Scientist: The target is a DUF6894 family protein from the Sinorhizobium/Ensifer group: MRRYLFNIYAAGVVSRDEVGRKYPSDGPAVAYGQRIVDELTKDDDYRDAVIDVITASGRLVARLISSEAPLVYHVGQPTRQVSLH

The starting binder is a nanobody, numbered sequentially rather than by an antibody scheme: EVQLVESGGGLVQPGGSLRLSCAASGFTPGLFDMGWFRQAPGQEREFVAAINWRLGDTDYSDSAEGRFTISRDNAKNTVYLQMNSLKPEDTGVYFCARRDLLNGSREYAVWGQGTQVTVSS

A model of the two together, with the target as the first chain:
């Protein structure tokens, strides 16, 4: 089991996770983070939310956006991950 | 304002079971976790279990895994901790707490008064 942190970037604010959650590996942690960001982005005020999944030691595991992010609106080759920039 | 009231603590023999309840009043919607913590005399408060209210995802400490089960009843605004195979080491005051995932602190900021669990032969 390893502790993972879930930092949320939304609405111009960084919400740092000081508590975290334990998972046996990266996969389940990313799956949880994906469920949270998908739920969060259902609110229009948070549609551009991003979640960083980080190990307690500081390793960035994944940077997550909504799995339902628009794919066809602005680009010829769609992408599901949007840069925080 | 959310208020949390624990119940169901008591004296139990090793190997026994208890079910704790945490009733929430003044419930506010949101994306949040509910958690159980415990504190033995002379020790820091330690995490036991958590559940995401909306999604149902759970988390357990190593000492709770396999023996304790957190659950919730959305209709009653209540969180439960089913504790099985209790050991003297589980003795302590059990607190219910809430942390909102969208506020800037993301800490457990709302706490109940606690309910005493004593496991003794």
């Amino acid at each position: 089991m390893r502790r993972y942190l879930f930092n949320i970037y939304a609405a111009g604010v960084v919400s740092r996770d000081e508590v975290g959650r334990k998972y046996p590996s990266d996969g389940p942690a990313v799956a949880y983070g994906q469920r949270i960001v998908d739920e969060l982005t259902k609110d229009d005020d948070y549609r551009d939310a991003v979640i960083d999944v980080i190990t307690a030691s500081g390793r960035l595991v994944a940077r997550l956006i909504s799995s339902e992010a628009p794919l066809v609106y602005h680009v010829g080759q769609p992408t599901r991950q949007v840069s925080l920039h | 304002e959310v208020q949390l009231v624990e119940s169901g603590g008591g004296l139990v023999q090793p190997g026994g079971s208890l079910r704790l309840s945490c009733a929430a009043s003044g419930f506010t919607p949101g994306l949040f976790d509910m958690g159980w913590f415990r504190q033995a005399p002379g020790q820091e408060r330690e995490f036991v279990a958590a559940i995401n209210w909306r999604l149902g995802d759970t988390d357990y400490s190593d000492s709770a895994e396999g023996r304790f089960t957190i659950s919730r009843d959305n209709a009653k605004n209540t969180v439960y901790l089913q504790m099985n195979s209790l050991k003297p080491e589980d003795t302590g005051v059990y607190f219910c707490a809430r942390r909102d995932l969208l506020n800037g602190s993301r800490e457990y900021a709302v706490w109940g008064q606690g309910t005493q669990v004593t496991v003794s032969s």

How does it sit?

Colleague: All structures and binding effects here are computed, not measured. In CDR1 and CDR2, Leu31 and Leu55 lean on a target helix at Ile36, while Asp33, Arg54 and Asp57 form salt bridges with target Arg21, Glu39 and Arg35, respectively. In CDR3, Leu102 meets target Leu40 and Tyr46, and Arg99 and Arg106 pair with target Asp17.

Scientist: Should I worry that changing the nanobody's leucine 102 to valine might wreck binding?

Colleague: No, it is predicted to enhance it. Valine still rests against target Leu40 and Tyr46, so a smaller hydrophobic group seems sufficient, though the contacts don't explain the gain. This mutant becomes the parent, the design on which further replacements are made.

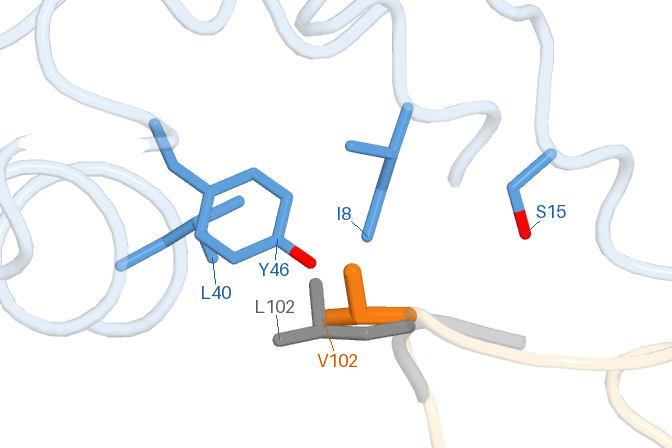
Leucine 102 to valine near target Leu40 and Tyr46, with the old side chain gray, the new one orange and target residues blue. Dashes in these pictures mark polar contacts in a single prediction; the text goes by what most predictions agree on, which may be fewer bonds.

Scientist: Is aspartate 33 to phenylalanine expected to increase affinity?

Colleague: No, a large decrease is expected, and the mutant cannot be placed reliably on the target. Phenylalanine cannot keep aspartate's salt bridge to target Arg21, and its ring may crowd the site.

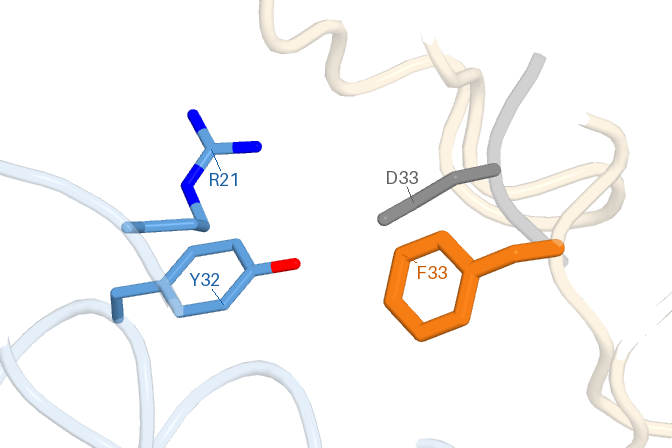
Aspartate 33 to phenylalanine, with target Arg21 and Tyr32.

Scientist: Would combining leucine 55 to valine, aspartate 57 to glutamate, arginine 99 to threonine and leucine 101 to isoleucine give a stronger or weaker candidate?

Colleague: Much weaker, by prediction. Glu57 keeps aspartate's contacts, but Val55 hardly reaches the target helix, Thr99 loses the salt bridge to target Asp17, and Ile101 makes no lasting contact. Any of these replacements could contribute.

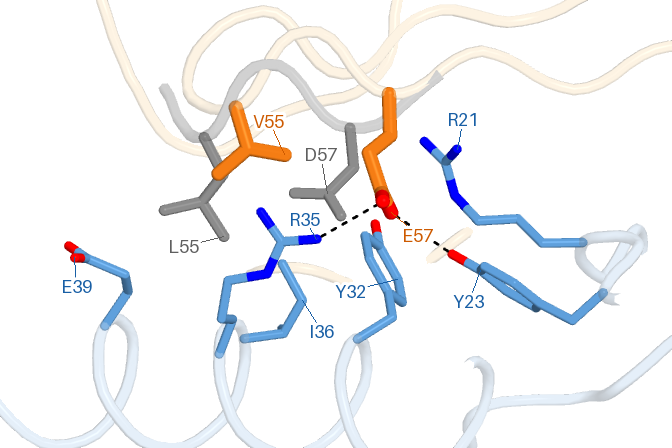
Aspartate 57 to glutamate and leucine 55 to valine, with target Tyr32, Arg35 and Ile36.

Scientist: Should I prioritize aspartate 57 to glutamine with leucine 101 to methionine?

Colleague: No, predicted binding falls sharply. Met101 settles against target Ile8, but neutral Gln57 gives up the salt bridge to target Arg35. That charge may matter, though its effect isn't isolated.

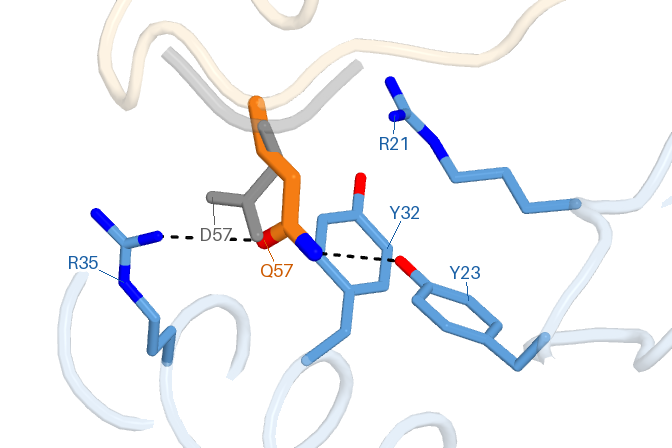
Aspartate 57 to glutamine, with target Arg21, Tyr23, Tyr32 and Arg35.

Scientist: Is the binder improved by aspartate 33 to asparagine plus arginine 54 to serine?

Colleague: It appears not; modelled binding is far worse. Both new side chains are uncharged, removing the salt bridges to target Arg21 and Glu39. This mutant alone can't tell us which loss matters.

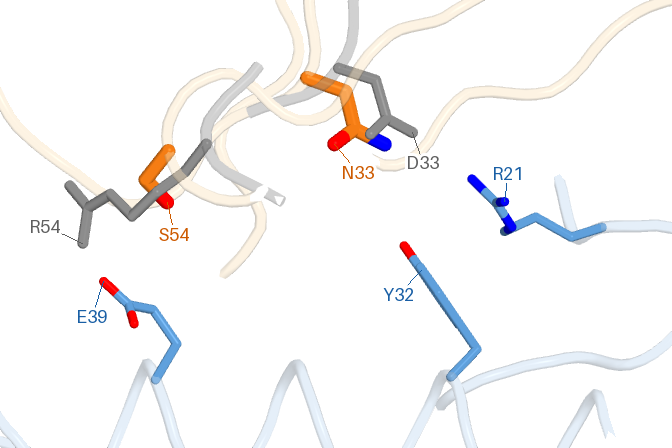
Arginine 54 to serine and aspartate 33 to asparagine, with target Arg21 and Glu39.

Scientist: I'm worried leucine 55 to arginine might hurt. Should I be?

Colleague: Yes, binding is predicted to worsen greatly, with no dependable pose. Leucine lies against target Arg35, Ile36 and Glu39. A positive charge probably fits poorly beside that arginine and the hydrophobic isoleucine.

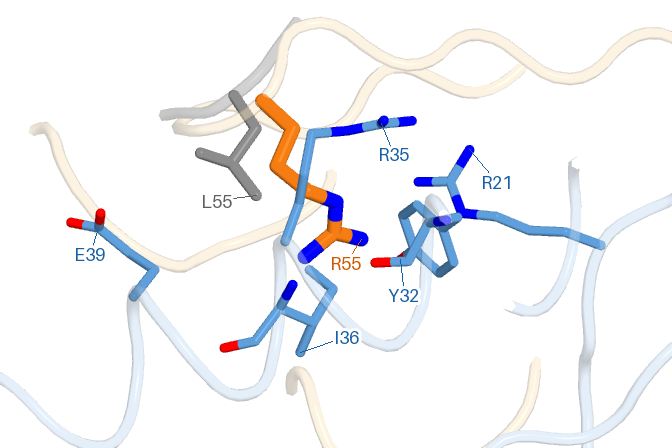
Leucine 55 to arginine, overlaid on the parent's pose, with target Arg35, Ile36 and Glu39.

Scientist: Should affinity rise with aspartate 57 to proline and valine 102 to leucine?

Colleague: No, a decrease is expected. Pro57 keeps the backbone hydrogen bond to target Arg21 but cannot form the salt bridge to target Arg35. Restoring Leu102 also undoes an earlier improvement, so proline may not be responsible.

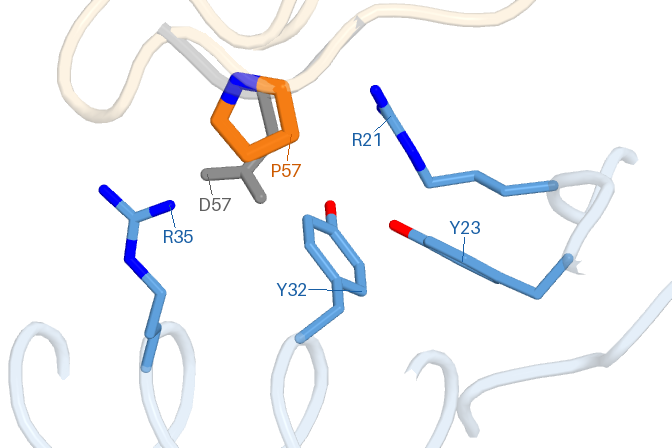
Aspartate 57 to proline, with target Arg21, Tyr32 and Arg35.

Scientist: Stronger or weaker with arginine 106 to tyrosine and tyrosine 108 to tryptophan?

Colleague: Far weaker, as modelled. Tyr106 covers the same surface but loses arginine's salt bridge to target Asp17 and hydrogen bonds to the backbone of target Phe6 and Ser15. Packing alone may be a poor substitute. Trp108, like the tyrosine, only grazes target Val19.

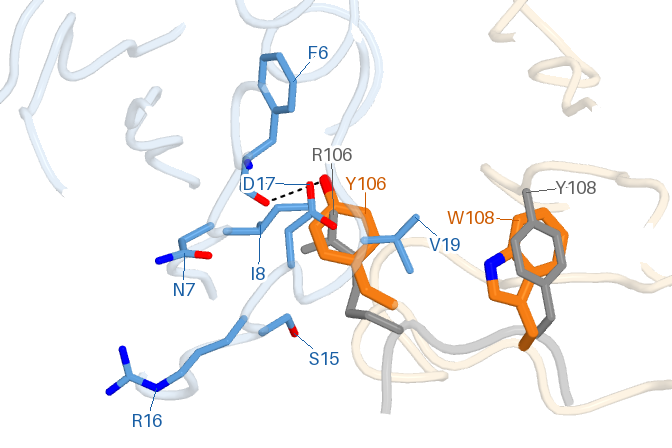
Arginine 106 to tyrosine and tyrosine 108 to tryptophan, with target Phe6, Ser15, Asp17 and Val19.

Scientist: Does a mutant with asparagine 52 to glutamate, arginine 99 to isoleucine, leucine 101 to serine and arginine 106 to threonine deserve priority?

Colleague: No, computed binding drops steeply, and the pose is uncertain. The parent's Asn52 and Leu101 only brush the target, so losing both arginines that pair with target Asp17 is a plausible, unproven cause.

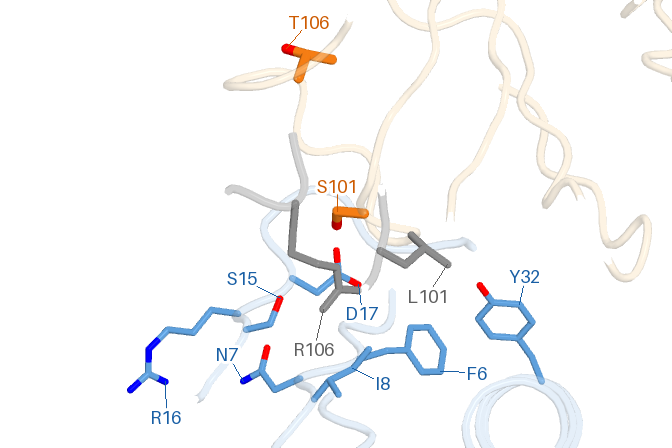
Arginine 106 to threonine and leucine 101 to serine, overlaid on the parent's pose, with target Ile8, Ser15 and Asp17.

Scientist: Do leucine 55 to phenylalanine and asparagine 103 to glutamine improve the binder?

Colleague: They are predicted to, and this becomes the parent. Phe55 keeps leucine's contact with target Arg35 and Ile36, while Gln103 loses asparagine's hydrogen bond to target Tyr46. The broad, nonpolar ring may suit the helix better, but the credit can't be divided.

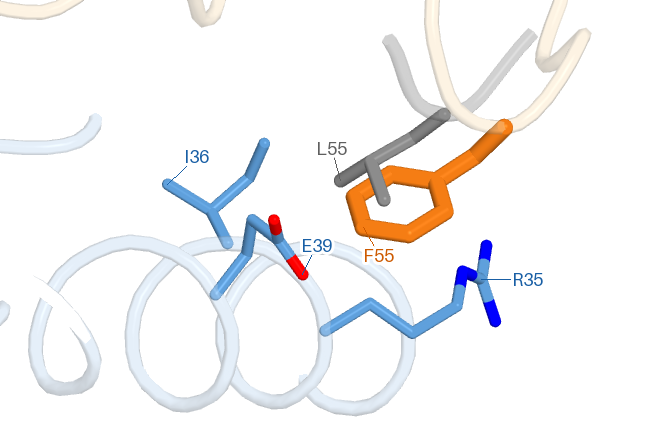
Leucine 55 to phenylalanine, with target Arg35, Ile36 and Glu39.

Scientist: Should I be concerned about combining isoleucine 51 to tyrosine, arginine 54 to lysine, arginine 99 to serine and arginine 106 to tryptophan?

Colleague: Yes, binding is predicted to suffer badly. Lys54 preserves the salt bridge to target Glu39, and Trp106 keeps much of arginine's contact. Tyr51 and Ser99 make no lasting contact, so the lost pairing of Arg99 with target Asp17 is again a suspect.

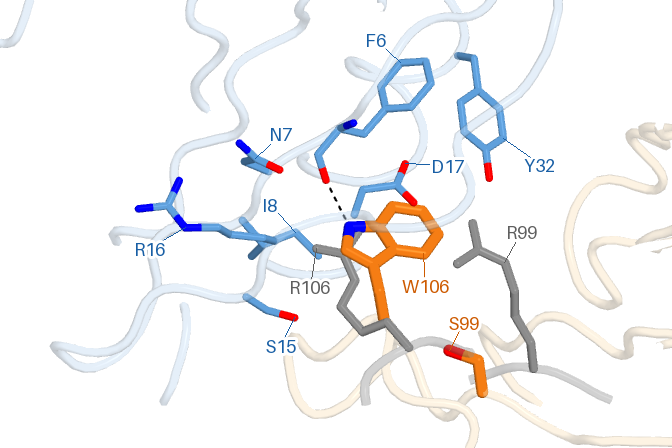
Arginine 106 to tryptophan and arginine 99 to serine, with target Phe6, Ile8, Ser15 and Asp17.

Scientist: Is higher affinity expected from arginine 54 to serine with tyrosine 108 to asparagine?

Colleague: No, little change is expected, and the parent stays. The salt bridge to target Glu39 goes, as does tyrosine's light touch on target Val19, which the nanobody's Phe47 now meets. That bridge seems dispensable, hinting that losing Asp33 was the trouble in the earlier Ser54 mutant.

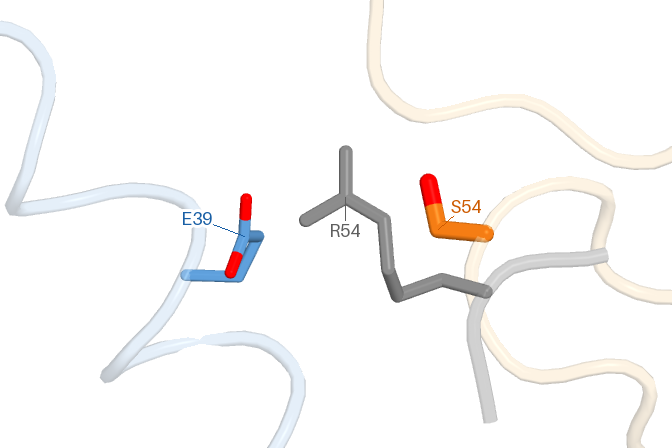
Arginine 54 to serine, with target Glu39.

Scientist: Would leucine 31 to tyrosine with aspartate 59 to glutamine be stronger or weaker?

Colleague: Much weaker, the prediction says. Tyr31 trades contact with target Ile36 for target Tyr46. Gln59 loses the salt bridge to target Arg3, and that basic patch may prefer an acidic partner.

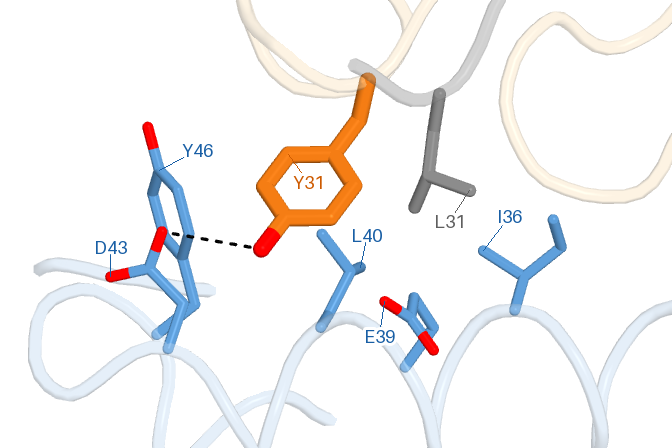
Leucine 31 to tyrosine, with target Ile36, Glu39, Leu40 and Tyr46.

Scientist: Should I put glycine 104 to alanine high on my list?

Colleague: No, modelled binding falls a long way. Glycine has no stable contact in the parent; alanine skims the target from Val13 to Arg16, and the nanobody's Arg106 loses its hydrogen bond to target Ser15. The loop may need glycine's small size or backbone freedom.

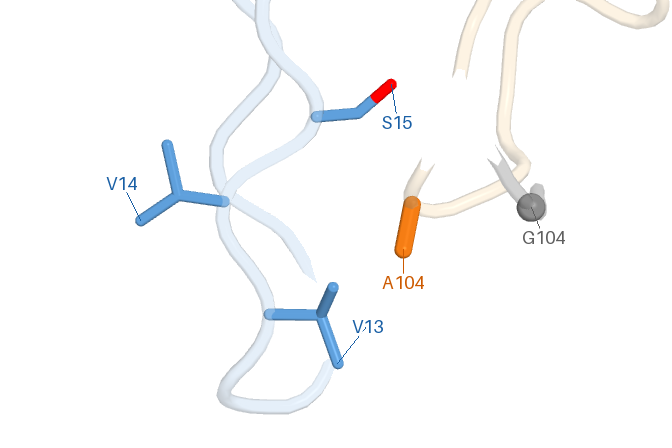
Glycine 104 to alanine, with the parent overlaid on the new pose beside target Val13, Val14 and Ser15.

Scientist: Is the binder improved by leucine 31 to tyrosine, arginine 54 to serine, tyrosine 108 to asparagine and alanine 109 to tyrosine together?

Colleague: It appears so; predicted binding improves, making this the parent. Tyr31 reaches target Tyr46 and hydrogen-bonds to target Asp43, which leucine's side chain cannot do. Ser54 swaps the salt bridge to target Glu39 for a hydrogen bond, Asn108 has no settled contact, and Tyr109 grazes target Val19. No replacement is isolated, but Tyr31 is evidently tolerated here, which casts suspicion on Gln59 earlier.

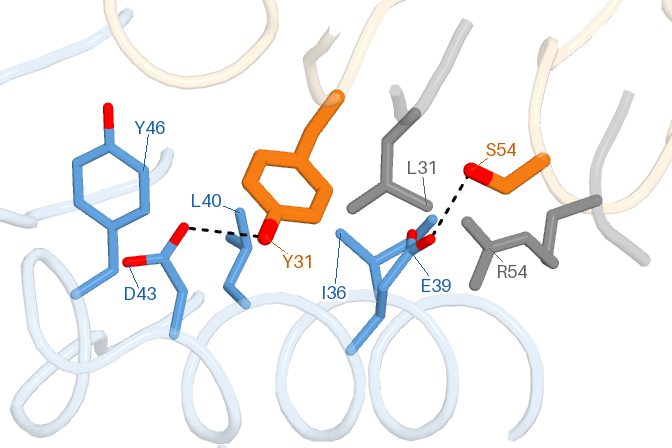
Leucine 31 to tyrosine and arginine 54 to serine, with target Glu39, Asp43 and Tyr46.

Scientist: Need I worry about leucine 101 to valine with tyrosine 109 to tryptophan?

Colleague: Yes, binding is predicted to be far worse. Val101 meets target Ile8 but loses leucine's packing against target Ile36 and its backbone hydrogen bond to target Ser15. Trp109 gains contact with target Val19, yet the nanobody's Tyr31 lets go of target Asp43, suggesting a wider shift.

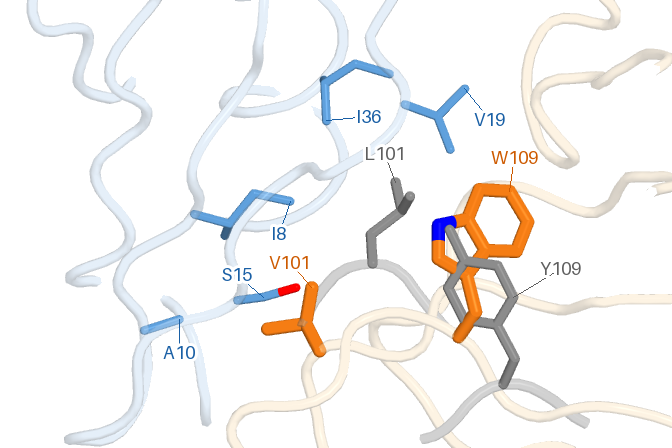
Leucine 101 to valine and tyrosine 109 to tryptophan, with target Ile8, Ser15, Val19 and Ile36.

Scientist: Which design comes out best?

Colleague: The one carrying Tyr31, Ser54, Phe55, Val102, Gln103, Asn108 and Tyr109. Its interface is modelled with confidence, and it is predicted to bind far better than the start: EVQLVESGGGLVQPGGSLRLSCAASGFTPGYFDMGWFRQAPGQEREFVAAINWSFGDTDYSDSAEGRFTISRDNAKNTVYLQMNSLKPEDTGVYFCARRDLVQGSRENYVWGQGTQVTVSS

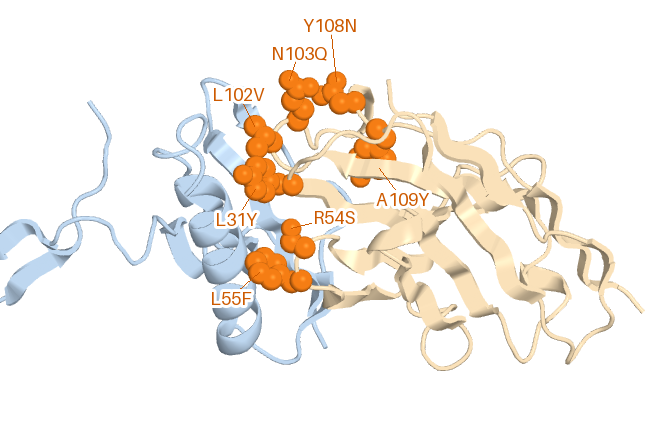
The final complex, with the target pale blue, the binder pale orange and side chains that differ from the start as orange spheres.

Scientist: So what does this target want from a binder?

Colleague: The predictions favor a design with aromatic side chains at binder positions 31 and 55 against the target helix, leucine at 101 and the smaller valine at 102. They favor acidic residues facing the basic surface: Asp57 with target Arg35, Asp59 with target Arg3, and Asp62 and Glu65 with target Lys22. Backbone hydrogen bonds tie CDR2 to target Arg21 and CDR3 to target Ser15, while framework Phe37 and Phe47 cover target Val19.

They also favor keeping the nanobody's Asp33, Arg99 and Arg106, although their original salt bridges aren't seen in the final model and the arginines are only replaced alongside other residues. The clearest things to avoid, each predicted to be very costly on its own, are phenylalanine at binder position 33, arginine at 55 and even alanine's methyl group at 104.